The target was a GNAT family N-acetyltransferase from Bacteroidales.

Target sequence: MIRDLQEKDIPRILDIWLDSNLEAHHFISDGFWFKNLPFVETTLPQSEVYVCLFHDSIVGFIGLSDDFIEGLFVASEYRSQGIGKQLLDYVKQEHHTLKLNVYIKNMRAVDFYKRNGFHINTNFIDEQTGENNHEMIWSKRQVL

Starting nanobody, numbered sequentially along the chain: EVQLVESGGGLVQAGGSLRLSCVASGIPYEWKLNAWYRQPPGNERDWVATIINDLGLDADSVKGRFTVSRDNAKNTLYLQMNSLEPEDTATYYCWDLVYWIWGQGTLVTVSS

All structures and binding outcomes described here were predicted computationally, not measured.

## Design 1: position 53

Changing asparagine 53 to lysine in CDR2 was predicted to make the binder bind the target far worse than its parent, the starting nanobody. Asn53 had no stable contact with the target, and the variant could not be placed with confidence. The contacts did not explain the loss.

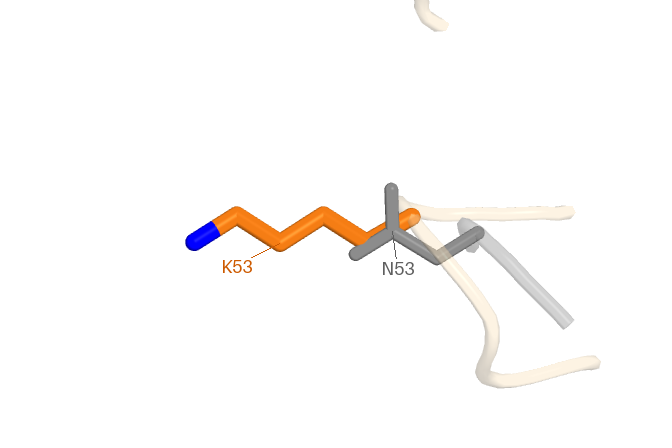
Asparagine 53 to lysine, with the old side chain in gray and the new in orange; target residues, blue in the close-ups, are too distant to appear here. The close-ups each come from a single predicted structure, whose polar contacts are dashed; the text counts only contacts that most of the models share.

## Design 2: position 97

According to the model, leucine 97 to methionine in CDR3 likely diminished binding severely. Leu97 had rested against the target's Phe34 and Leu37, whereas the variant had no reliable binding mode. Methionine is also hydrophobic, so that property alone was apparently not enough here.

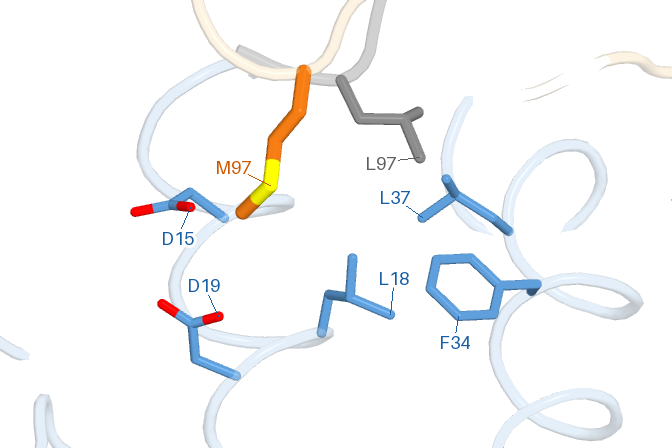
Leucine 97 to methionine, with target Asp15, Leu18, Asp19, Phe34 and Leu37.

## Design 3: position 50

When threonine 50 to isoleucine was introduced into the parent's CDR2, predicted binding declined sharply. Thr50 had lain against target Phe34, and with isoleucine the complex became uncertain. A more hydrophobic side chain might seem to suit a phenylalanine neighbor, but threonine's compact shape or its hydroxyl may have mattered more.

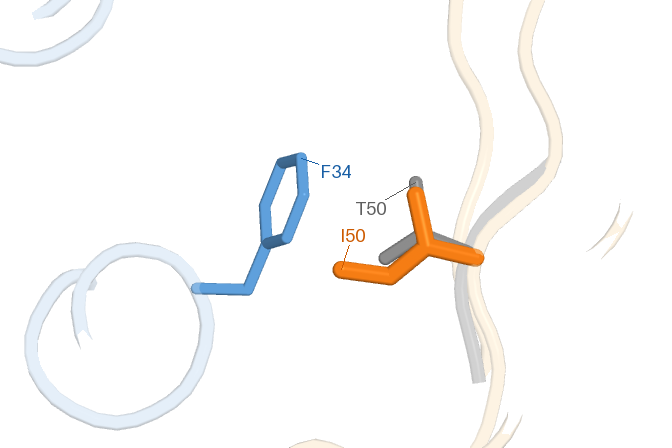
Threonine 50 to isoleucine, overlaid on the parent's pose beside target Phe34.

## Design 4: position 100

Tryptophan 100 to arginine in CDR3 rendered the binder, by prediction, much less potent at binding the target. Trp100 had covered the target's Pro11, Leu14, Asp15 and Leu37, with hydrogen bonds to Asp15 and the Pro11 backbone. The variant found no dependable placement. Arginine can donate hydrogen bonds, but probably could not replace the broad indole ring on this largely nonpolar patch.

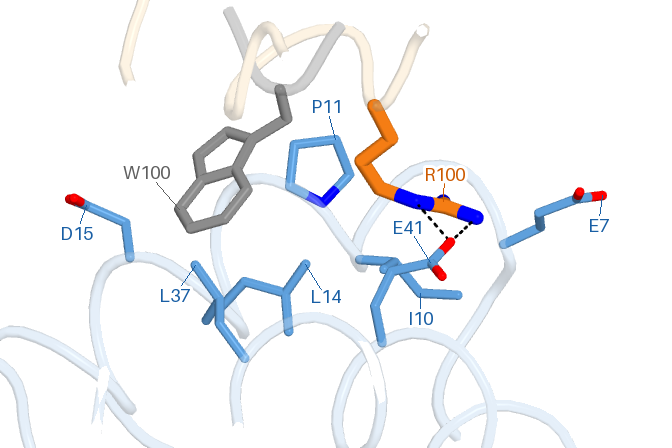
Tryptophan 100 to arginine, with target residues including Pro11, Leu14, Asp15, Leu37 and Glu41.

## Design 5: position 97

The calculations indicated that leucine 97 to phenylalanine strongly disfavored complex formation. Where leucine had met target Phe34 and Leu37, the aromatic replacement left the model unsure how the proteins fitted together. As with methionine, a different hydrophobic shape seemed unable to stand in for leucine.

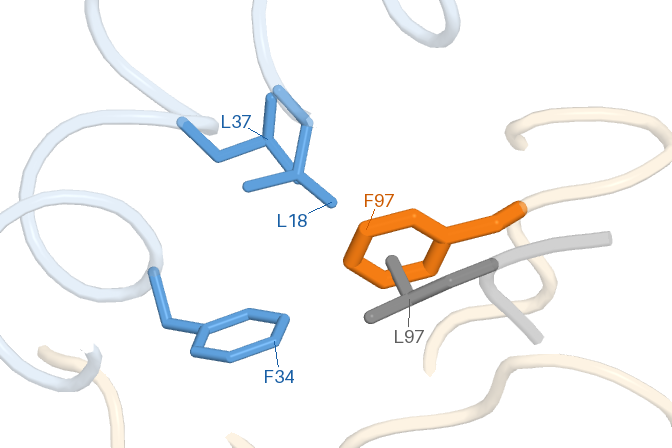
Leucine 97 to phenylalanine, with target Leu18, Phe34 and Leu37.

## Design 6: position 57

The modelled complex bearing leucine 57 to lysine in CDR2 was likely looser than the parent's. Leu57 had packed against target Asp30 and Phe34. Lys57 formed a salt bridge with Asp30 but gave up the Phe34 contact, and the ion pair apparently did not make up for leucine's fit.

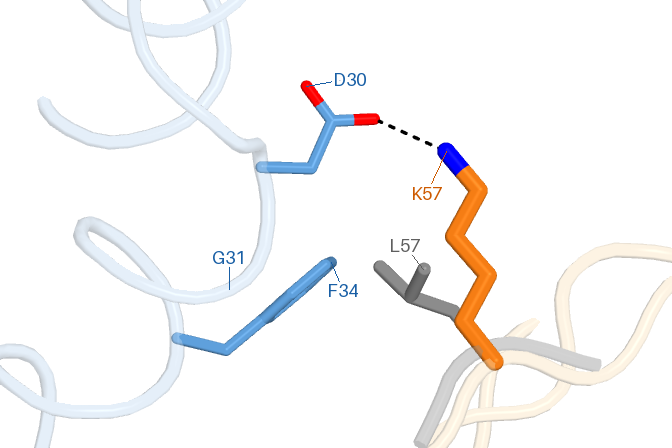
Leucine 57 to lysine, with target Asp30, Gly31 and Phe34.

## Design 7: position 95

Tryptophan 95 to phenylalanine in CDR3 was predicted to make the binder bind worse. Trp95 had spanned the target's Leu37, Pro38 and Glu41, while the smaller ring only grazed Leu37. The binder's Trp100 also traded its hydrogen bond to the Pro11 backbone for one to Glu41. Phenylalanine probably lacked the reach to cover this stretch of helix.

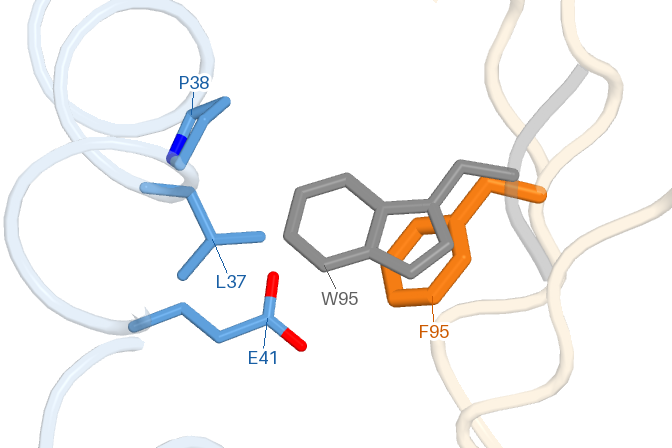
Tryptophan 95 to phenylalanine, with target Leu37, Pro38 and Glu41.

## Design 8: position 97

From what the model showed, leucine 97 to arginine likely enhanced binding greatly, and this design became the parent. In place of leucine's contacts with target Phe34 and Leu37, Arg97 formed salt bridges with Asp15 and Asp19 and lay along Leu18. Those aspartates sit one helical turn apart, on either side of Leu18 in the sequence. A long side chain with a positive tip plausibly suited them in a way that leucine, methionine and phenylalanine could not.

Neighboring binder residues adjusted too. Trp100 gained contact with Leu18 and a hydrogen bond to Glu41 while losing the one to the Pro11 backbone. Framework Trp102 reached Leu37, and Trp95 let go of Pro38 and Glu41.

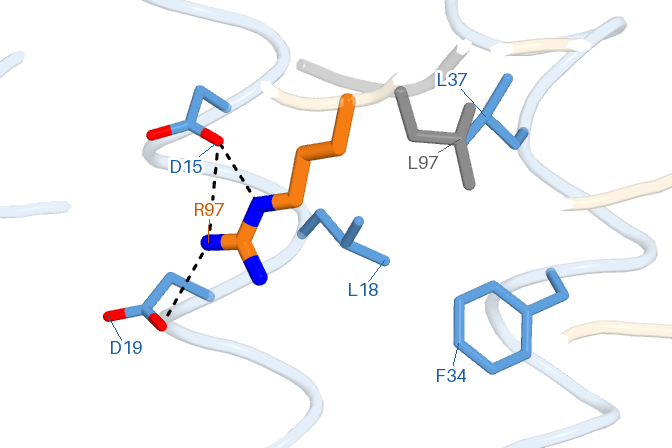
Leucine 97 to arginine, with target Asp15, Leu18, Asp19, Phe34 and Leu37.

## Design 9: position 57

With leucine 57 to tyrosine introduced into the Arg97 parent, computed binding fell steeply. Tyr57 only brushed target Asp30 and Phe34, against which leucine had packed. The binder's Leu33 also lost Phe34, and Trp100 lost Asp15 and Leu18, suggesting that the ring unsettled the wider interface. Together with lysine, this pointed to a preference for a compact aliphatic residue.

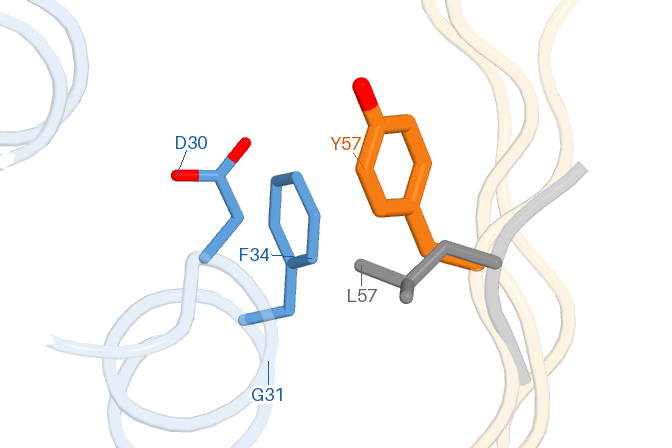
Leucine 57 to tyrosine, with target Asp30, Gly31 and Phe34.

## Design 10: position 100

Tryptophan 100 to arginine, now alongside Arg97, was expected to leave the binder far less potent at binding than the parent. Trp100 had lain across target Pro11, Leu14, Asp15, Leu18 and Leu37 and hydrogen-bonded to Glu41. No trustworthy complex emerged without it, so the new salt bridges seemed unable to compensate for losing the ring.

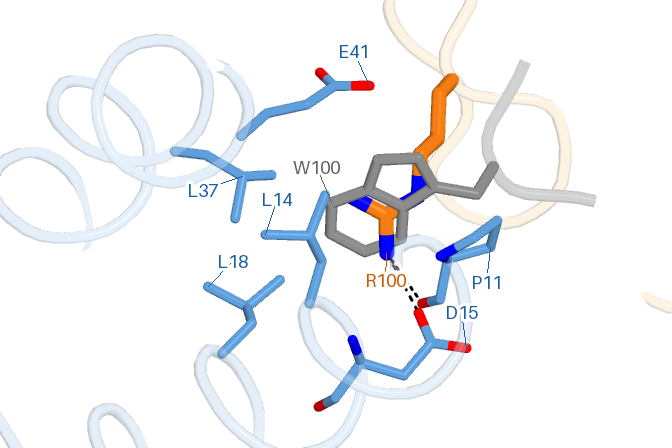
Tryptophan 100 to arginine, with target Pro11, Leu14, Asp15, Leu18, Leu37 and Glu41.

## Design 11: position 33

The calculations indicated that leucine 33 to aspartate in CDR1 favored complex formation, and it joined Arg97 in the parent. Leu33 had touched target Phe34, whereas Asp33 made no lasting contact with the target. The binder's Ile52 and Trp95 now met Phe34, and Leu57 no longer did. The benefit may have come indirectly from this repacking, since the contacts showed no role for the charge itself.

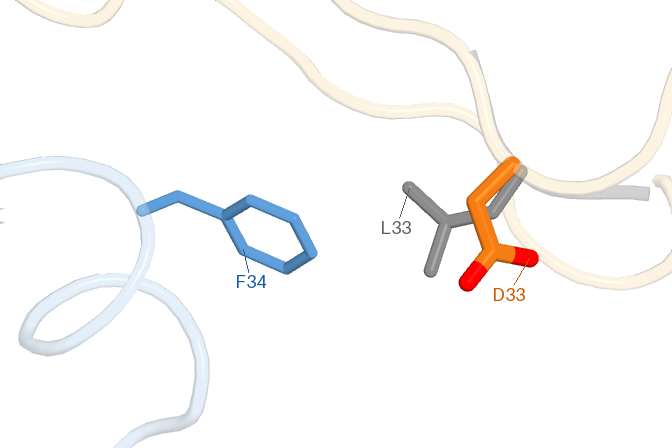
Leucine 33 to aspartate, with target Phe34.

## Design 12: position 100

The complex bearing tryptophan 100 to arginine was predicted to be far looser than that of the parent carrying Asp33 and Arg97. Trp100 had retained its contacts with the target's Pro11 to Leu18 stretch, Leu37 and Glu41, and replacing it again left the binder's position unresolved. The same result in each background suggested that this tryptophan was an anchor.

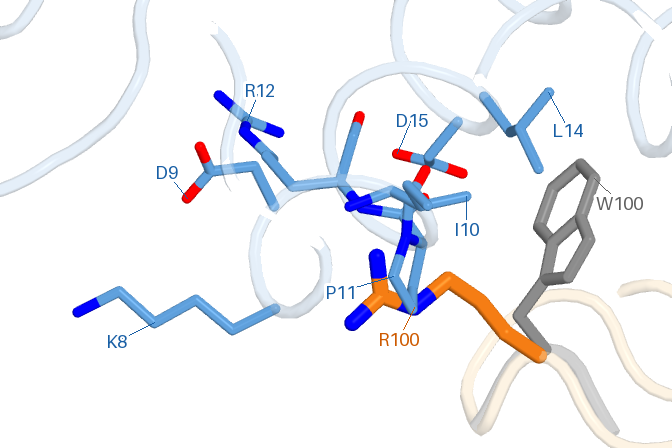
Tryptophan 100 to arginine, overlaid on the parent's pose near target residues including Pro11, Leu14 and Asp15.

## Design 13: position 50

Threonine 50 to histidine made the binder bind worse in the model. His50 touched target Phe34 as threonine had, but the binder's Ile52 and Trp95 lost that ring, and Leu57 shifted from Asp30 to Phe34. A new hydrogen bond from Arg97 to the Asp15 backbone did not offset the changes. Both replacements at position 50 were bulkier than threonine and may have disturbed the fit around Phe34, although size alone did not explain why isoleucine cost more.

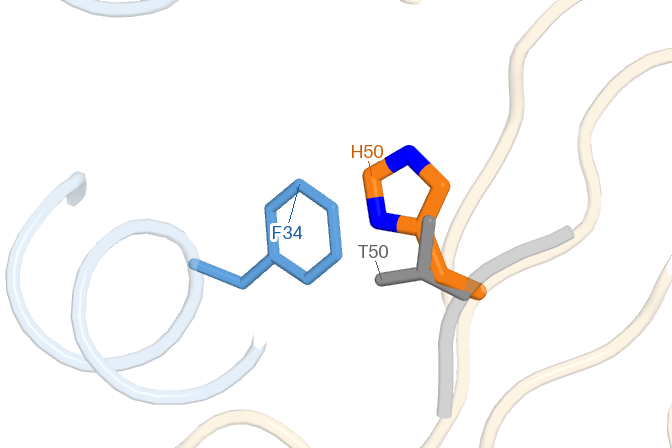
Threonine 50 to histidine, with target Phe34.

## Design 14: position 97

By the model's account, arginine 97 to methionine likely weakened binding drastically. Arg97 had paired with target Asp15 and Asp19 and leaned on Leu18, while the variant gave no credible arrangement. Methionine is long and flexible but neutral, which supported the inference that arginine's charged end supplied its advantage.

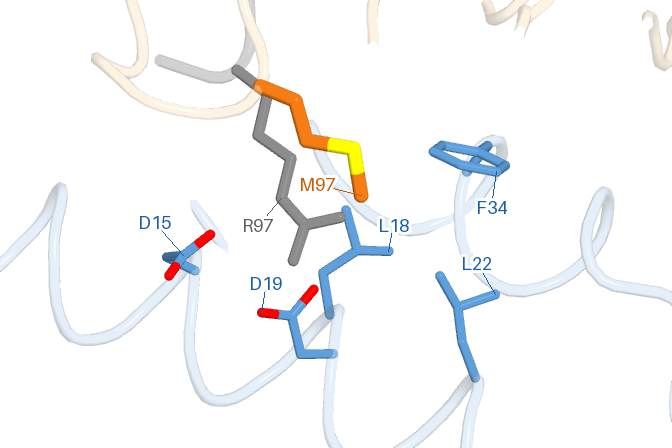
Arginine 97 to methionine, with target Asp15, Leu18, Asp19, Leu22 and Phe34.

## Design 15: position 52

When isoleucine 52 to valine was introduced into CDR2, predicted binding held roughly steady, and the parent was retained. The shorter side chain scarcely reached target Phe34, against which Ile52 had rested, and the binder's Trp95 also lost Phe34. These particular contacts apparently contributed little.

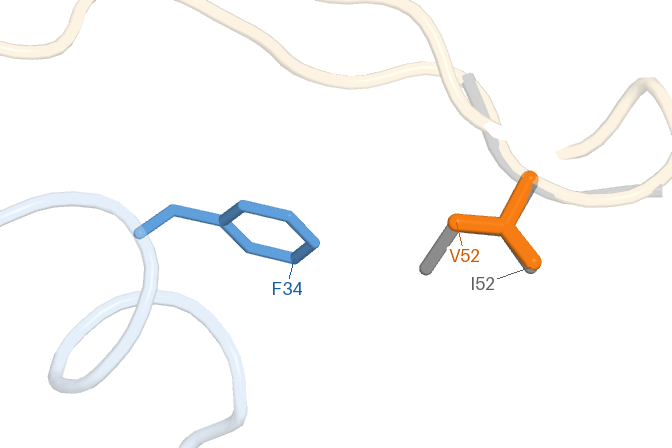
Isoleucine 52 to valine, with target Phe34.

## Design 16: position 52

Isoleucine 52 to tyrosine left the binder about as potent at binding as the parent in the prediction, and was not carried forward. Tyr52 kept the contact with target Phe34 and extended to Leu22 and Asp30, while the binder's Trp95 again lost Phe34. With smaller and larger residues faring alike, the position appeared tolerant.

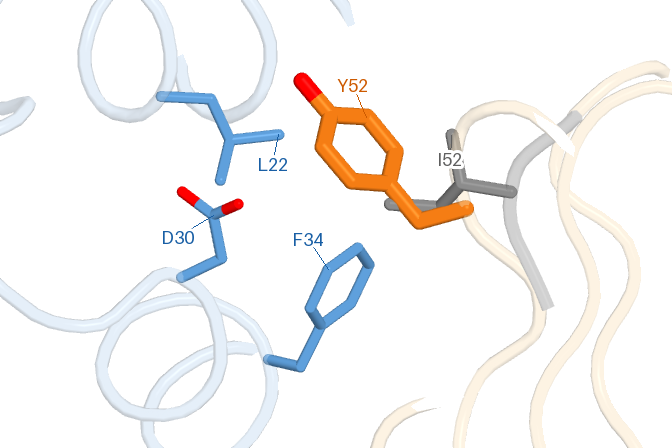
Isoleucine 52 to tyrosine, with target Leu22, Asp30 and Phe34.

## The final design and what the target favored

The best design was design 11, combining leucine 97 to arginine with leucine 33 to aspartate. It was predicted to bind far better than the starting nanobody, with a confidently modelled interface.

Final sequence: EVQLVESGGGLVQAGGSLRLSCVASGIPYEWKDNAWYRQPPGNERDWVATIINDLGLDADSVKGRFTVSRDNAKNTLYLQMNSLEPEDTATYYCWDRVYWIWGQGTLVTVSS

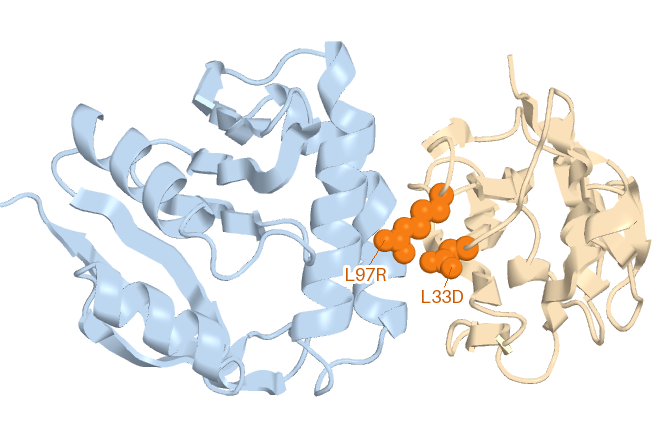
The whole final complex, with the target in pale blue, the binder in pale orange and the changed side chains, Asp33 and Arg97, as orange spheres.

The predictions favored a binder that covered the target's helical nonpolar surface and met its acidic residues from the right positions. CDR3 needed a long, positively charged side chain at 97, where arginine reached target Asp15 and Asp19. It also needed large aromatic rings, with Trp100 over Pro11, Leu14, Leu18 and Leu37, and Trp95 against Phe34 and Leu37.

Around target Phe34, the predictions preferred a small threonine at binder position 50, leucine at 57 and aspartate over leucine at 33, while 52 accepted valine, isoleucine or tyrosine. The framework supplied further contacts that no change tested: Tyr37 and Trp47 flanked target Phe34, Tyr37 hydrogen-bonded to its backbone, Asp46 paired with Lys35, and Trp102 hydrogen-bonded to Glu41.

The predictions argued against methionine or phenylalanine at binder position 97, a smaller ring at 95, bulkier residues at 50 and tyrosine at 57. They also gave no support to adding positive charge indiscriminately, since lysine at 53 or 57 and arginine at 100 all reduced predicted binding, even when, at 57, a salt bridge formed.